User: The target is UPF0102 protein XU08_C0002G0095 from Katanobacteria: MDIGSYGENLARKFLEKKGFKLIEKNFKTPRWGEIDLVMRDGDTLVFVEVKTRSGSAAMLYGGPLGSINYHKMKSIQRAAQFFISSKNLNQEAARLDAVSIIVPDTGEPEIEHFPSISKL

The starting nanobody, numbered sequentially along its chain, is: QVQLVESGGGLVQAGGSLRLSCAASGFIFSKYAMGWYRQAPGKQRELVAAIFGDGDSGYADFVKGRFTISRGNAKNTVYLQMNSLSVEDTAVYYCATLIWNADTGLVRRYWGQGTQVTVSS

Co-folded model of the target and the binder:
């Protein structure tokens, strides 16, 4: 299992412990990349971007939200809209979340959940 | 009142072409994504193509380059050009829009009445 898939599994389990339910993972779109996790928090549809880094790589980042530029945010938003469009869903509450995962050389991963990083 | 009115359906021979149109009113057309959907008898309604206000678009896998979605924002109209039609394309085709309420976070989809496309062999 590569570090990205490992991080996605950690993020999924972390959010499930918070009461989220998995709808789909790794949803592919024609042009806007892949949605890492689609989950439901109560009645709200939550699209989750998972950022997994090693401990040393994390020191080179300005933080999970600081690394998401305008074009990447636009792609995530369009992927989410495409997901809703591709499913038979007529009315939803929806949002985008991020989960940051830092995998140290030793010890347990550090997981942080950032709710509502964007509106659709 | 959001209104979407499809036209251009009909009977066509396999291998033929049709152009569908959807006239939209009651919302700021250029702001929202539009989509074409279809529903064959006994099947779930499925996305055919989606197009964003700036013309960026995506297609379902089964389209395989045969259909083209486009929009005329000045005319409040979205189009679906369908080429190389086969019997499996027989369905009611629906236009739809996805409208986001920034205050509540609710996303709602609005539908047209549909137009029948029938492909004979």
């Amino acid at each position: 299992m590569d570090i990205g898939s490992y991080g996605e599994n950690l993020a999924r389990k972390f959010l499930e412990k918070k009461g989220f339910k998995l709808i789909e993972k790794n949803f592919k779109t024609p042009r806007w990349g892949e949605i890492d996790l689609v989950m439901r928090d109560g009645d709200t549809l939550v699209f989750v971007e998972v950022k997994t880094r090693s401990g040393s790589a994390a020191m080179l980042y300005g933080g999970p939200l600081g690394s998401i530029n305008y074009h990447k945010m636009k792609s995530i938003q369009r992927a989410a809209q495409f997901f809703i469009s591709s499913k038979n869903l007529n009315q939803e509450a929806a949002r985008l979340d991020a989960v940051s995962i830092i995998v140290p050389d030793t010890g347990e991963p550090e997981i942080e959940h950032f709710p509502s990083i964007s509106k659709l | 009142q959001v209104q979407l009115v499809e036209s251009g359906g009909g009977l066509v021979q396999a291998g033929g072409s049709l152009r569908l149109s959807c006239a939209a009113s009651g919302f700021i057309f250029s702001k929202y994504a539009m989509g074409w959907y279809r529903q064959a008898p006994g099947k779930q309604r499925e996305l055919v193509a989606a197009i964003f206000g700036d013309g960026d678009s995506g297609y379902a896998d089964f389209v395989k380059g045969r259909f083209t979605i486009s929009r005329g924002n000045a005319k409040n109209t979205v189009y679906l050009q369908m080429n190389s039609l086969s019997v499996e394309d027989t369905a009611v085709y629906y236009c739809a829009t996805l409208i986001w309420n920034a205050d509540t976070g609710l996303v709602r989809r609005y539908w047209g009445q549909g137009t029948q496309v029938t492909v004979s062999s």

Reply: All binding effects here are predictions, drawn from interfaces that are themselves computed rather than measured.

User: The first trial is G58V, at a CDR2 glycine that grazes target P30 and W32. What happens?

Reply: The modelled interface deteriorates sharply against the start, which remains the reference. No reliable pose emerges, perhaps because valine needs more room or a different backbone shape.

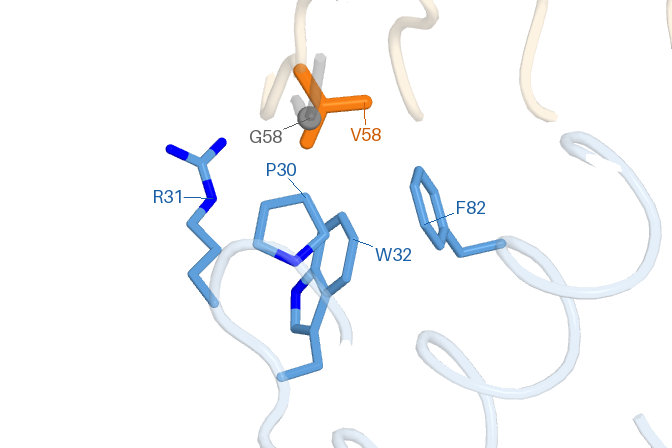
G58V beside target P30, R31, W32 and F82, with the old residue gray, the new orange and the target blue. The close-ups each come from a single predicted structure, whose polar contacts are dashed; the description keeps to bonds found in a majority of the models.

User: What about R109G? This CDR3 arginine hydrogen-bonds to the backbone of target I84, S85 and L89, and pairs backbones with N90.

Reply: It comes out far behind in the prediction, without a convincing placement. Glycine removes the whole side chain and probably loosens the backbone that meets target N90.

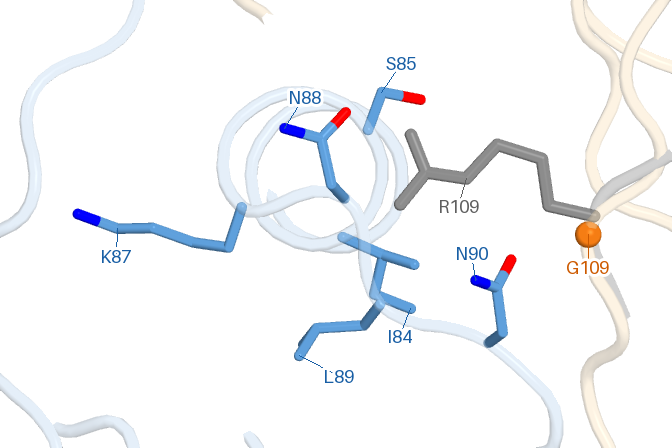
R109G near target I84, S85, L89 and N90.

User: In D56I+W100M, the aspartate forms salt bridges with target R31 and R78 and a hydrogen bond with W32, while the tryptophan rests on target L120. How does it fare?

Reply: This variant is expected to be a much weaker binder, and its pose is uncertain. Losing an acid between two arginines is a plausible cause, though neither edit is tested alone.

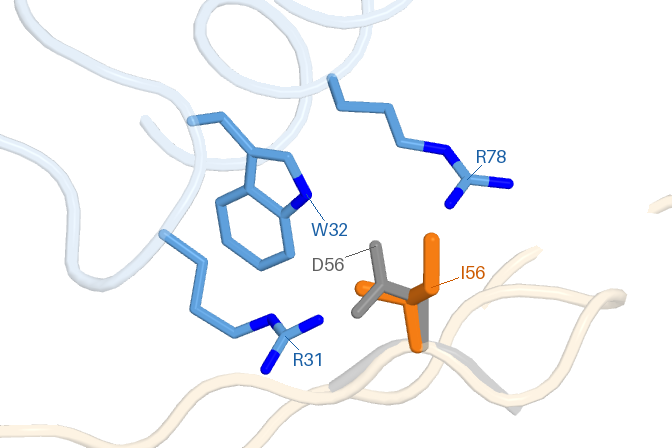
D56I overlaid on the reference pose, with target R31, W32 and R78.

User: And F52W+D54G? In CDR2, F52 lies against target W32, R78 and Q81, and D54 forms salt bridges with target K74 and R78.

Reply: The pair is predicted to destabilize the complex greatly, leaving no dependable arrangement. The larger ring may not fit, and glycine cannot balance the positive charges; either could be responsible.

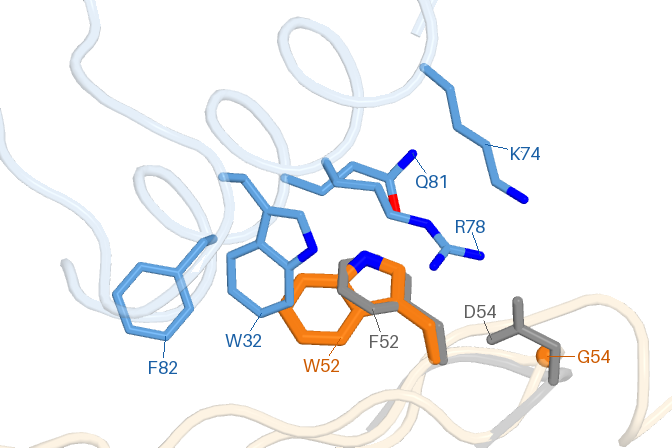
F52W+D54G overlaid on the reference pose, with target W32, K74, R78 and Q81.

User: What does W100I do to the CDR3 position touching target L120?

Reply: The modelled interface improves, making this the reference. I100 packs against target Q81, although binder R109 loses its hydrogen bond to target S85. A compact, branched hydrophobic side chain may fit here more easily than a broad ring.

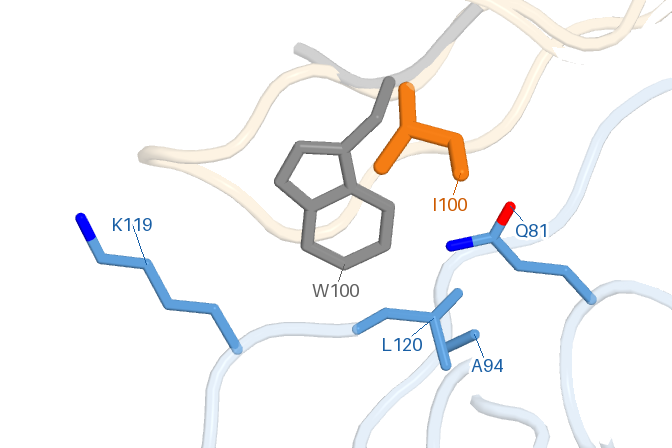
W100I among target Q81, A94, K119 and L120.

User: Next is S57L+A102Y. S57 in CDR2 brushes target R31 and W32, and A102 in CDR3 just reaches target K119. What is the result?

Reply: It falls far behind in the prediction, with no trustworthy pose. Both edits add bulk at the rim of the interface, where one or both may crowd the target.

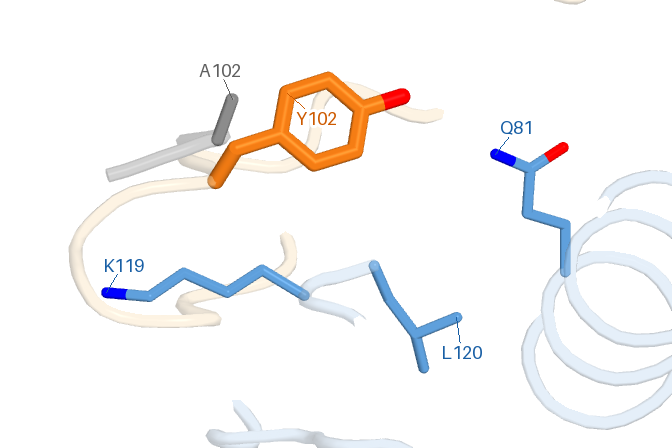
A102Y near target Q81, K119 and L120.

User: How about S57E alone, at that serine beside target R31 and W32?

Reply: A weaker binder is expected. E57 makes a backbone hydrogen bond with target Y61, outside the usual site, and binder R45 loses its backbone hydrogen bond with target N88. This suggests that the nanobody shifts instead of pairing the new acid with target R31.

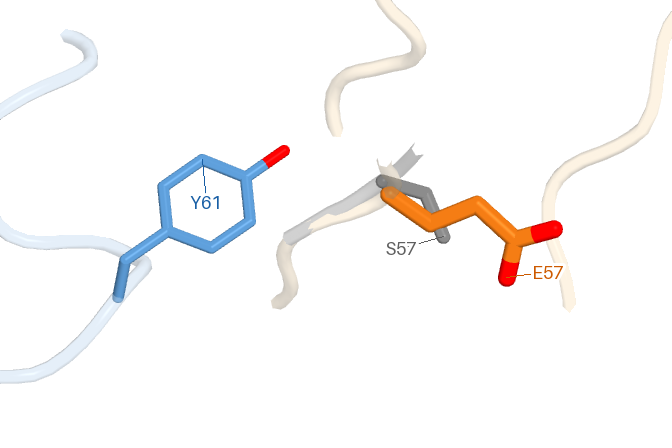
S57E with target Y61, the reference binder overlaid on the variant's pose.

User: S57A+A102E changes the same serine and the alanine near target K119. How does that compare?

Reply: It comes out far ahead in the prediction and becomes the reference. Both new residues still only skim the same neighbors. Elsewhere, binder L98 gains packing with target Q81 and binder R109 regains its bond to S85, while binder R45 loses its bond to target N88 and binder R108 its packing with Q91. These contacts do not explain so large a gain. Alanine may suit a tight spot, or glutamate may be attracted to target K119, but neither is isolated.

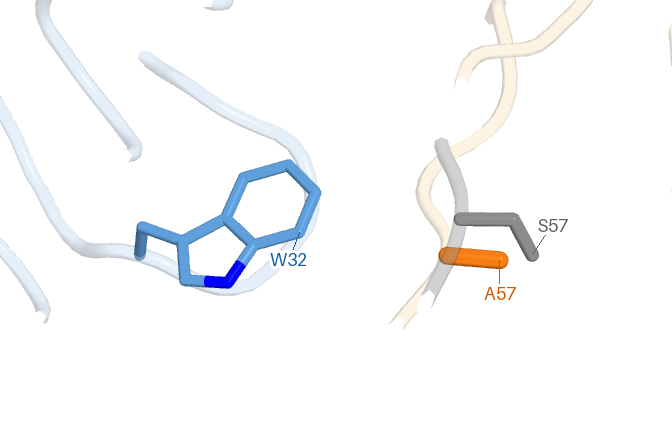
S57A beside target W32.

User: What about L98F+D103N in CDR3? L98 sits against target Q81 and I84, and D103 has marginal contact with target K119.

Reply: The modelled interface deteriorates badly. F98 adds contact with target S85, but binder I100 loses its packing with Q81, and binder R109 loses hydrogen bonds to target S85 and N90. The ring may displace its neighbors, and removing a charge near target K119 could also matter.

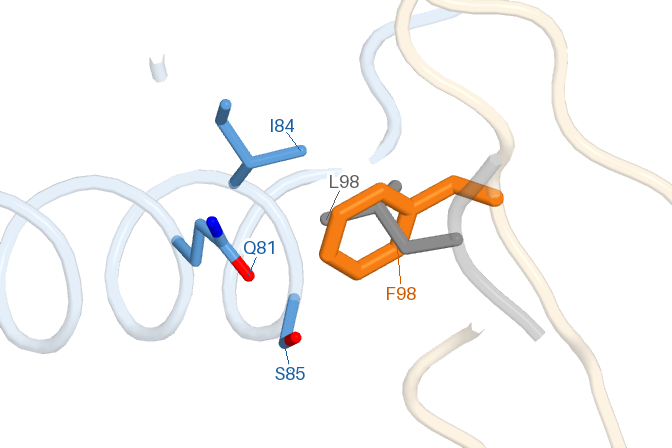
L98F against target Q81, I84 and S85.

User: F52E replaces the ring lying on target W32, R78 and Q81. What follows?

Reply: It is predicted to destabilize the complex severely, and no clear pose remains. Despite the nearby positive charge, this spot seems to need phenylalanine's flat, nonpolar surface.

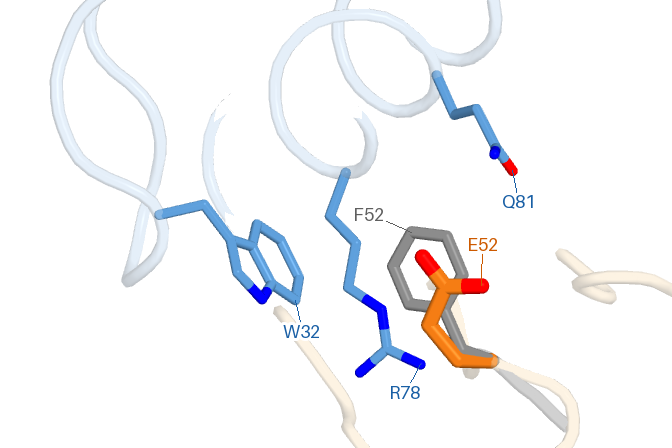
F52E overlaid on the reference pose, with target W32, R78 and Q81.

User: And G105I, where the CDR3 glycine pairs backbones with target A94?

Reply: The prediction is essentially unchanged, so the reference keeps glycine. I105 preserves the hydrogen bond and adds packing with target A93, and binder R45 regains its bond to target N88. The backbone pairing probably matters more here than the side chain.

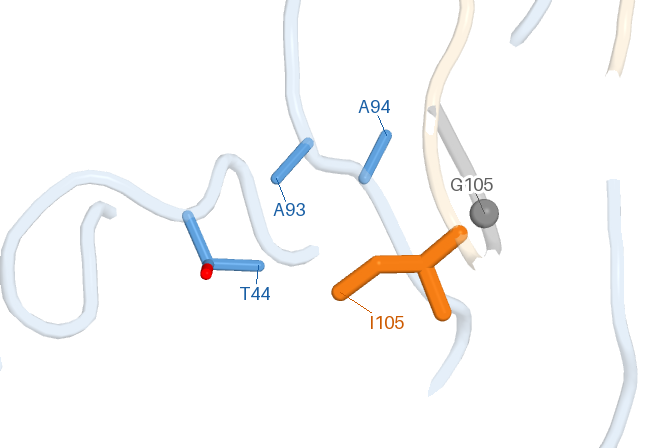
G105I with target T44, A93 and A94.

User: F52V+D54Y alters the ring against target W32 and the acid bridging target K74 and R78. How does it do?

Reply: A much weaker binder is expected, with no settled pose. Valine probably covers less of the target than phenylalanine does, and tyrosine cannot replace the salt bridges.

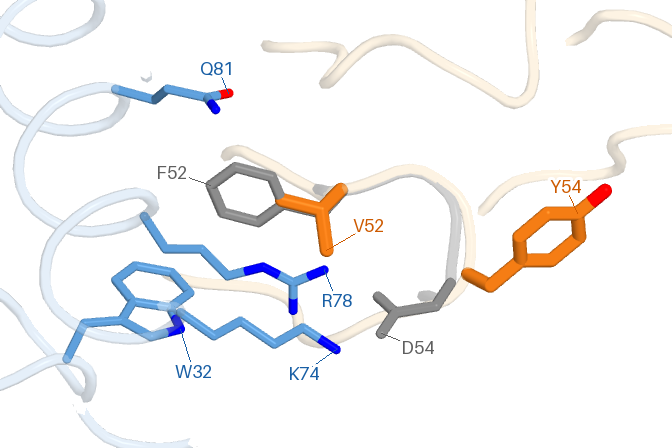
F52V+D54Y overlaid on the reference pose, with target W32, K74, R78 and Q81.

User: What of F52E+D54Y, at those same contacts?

Reply: It also lands far behind in the prediction and lacks a credible placement. F52E is already damaging alone, so this trial says little about tyrosine itself.

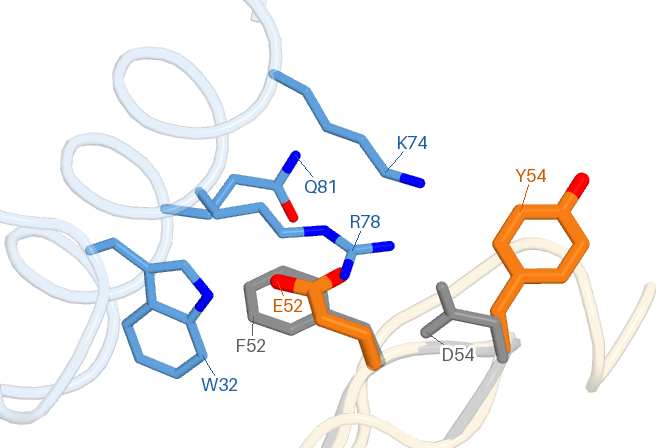
F52E+D54Y overlaid on the reference pose, with target W32, K74, R78 and Q81.

User: Consider I100W+V107I. In the reference, I100 touches target Q81 and L120, while V107 touches target I84 and pairs backbones with E92.

Reply: The modelled interface deteriorates. W100 retains both contacts, and I107 keeps the pairing but loses target I84. Binder L98 trades target Q81 for S85, and binder R109 loses its bonds to target S85 and L89. Extra bulk may disturb CDR3, consistent with the earlier preference for I100, though the share due to V107I is unknown.

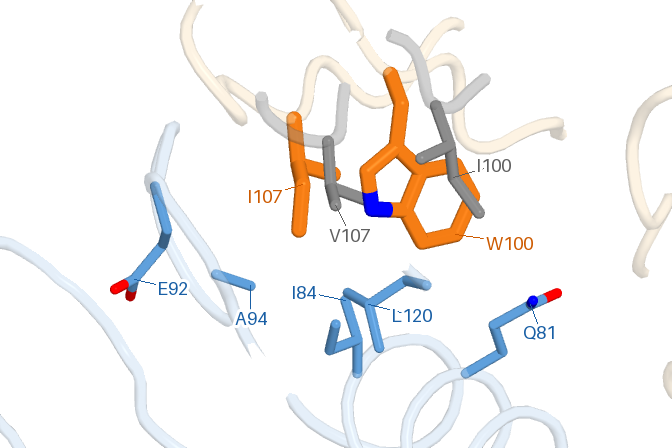
I100W+V107I among target Q81, I84, E92 and L120.

User: And A33M+R109L? A33 in CDR1 grazes target Q81. R109 now hydrogen-bonds to the backbone of target I84, S85, K87 and L89, and both packs and pairs with N90.

Reply: The pair is predicted to stabilize the complex and is carried forward. M33 only brushes target Q81 and S85, while L109 packs against target N88 and keeps a backbone hydrogen bond with N90. Binder R45 and V107 gain backbone hydrogen bonds with target N88 and Q91, respectively, and binder L106 gains packing with E92, though binder W111 loses its bond to N90. Unlike glycine, leucine may supply enough bulk and restraint to replace arginine, but the credit cannot be divided between the edits.

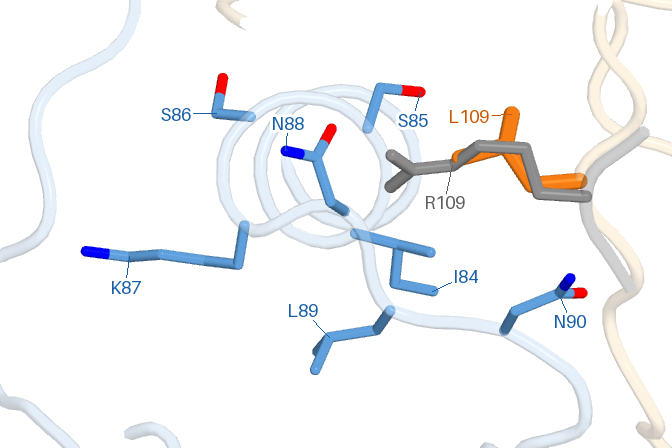
R109L alongside target I84 through N90.

User: Which design is best overall?

Reply: The variant carrying A33M+S57A+W100I+A102E+R109L comes out far ahead of the start in the prediction, with a confidently modelled interface: QVQLVESGGGLVQAGGSLRLSCAASGFIFSKYMMGWYRQAPGKQRELVAAIFGDGDAGYADFVKGRFTISRGNAKNTVYLQMNSLSVEDTAVYYCATLIINEDTGLVRLYWGQGTQVTVSS

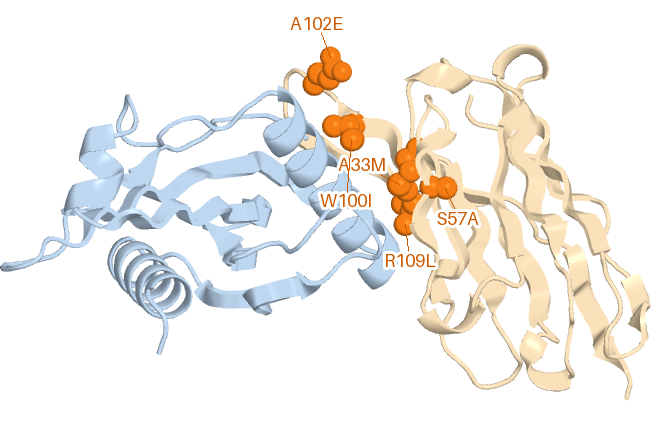
The final complex, with the target pale blue, the binder pale orange and side chains differing from the start as orange spheres.

User: What does this target want from a binder?

Reply: In CDR2, the predictions favor phenylalanine at 52 against target W32, R78 and Q81, with acids at 54 and 56 facing target K74, R78 and R31, although those acids are only edited in pairs. Small residues suit binder positions 57 and 58.

In CDR3, they favor medium-sized aliphatic side chains: L98, I100 and V107 over target Q81, I84 and L120, and L109, tested together with M33, against target N88. Binder G105 and V107 pair backbones with the target strand from Q91 to A94, and E102 is favored in combination with A57. The unedited framework residues Y37 and L47 cover the target helix around S85.

The predictions argue against glutamate at binder positions 52 or 57, valine at 58 and glycine at 109. Less certainly, they disfavor removing the CDR2 acids or placing bulky rings at 98 and 102, while at 100 they plainly prefer isoleucine to tryptophan.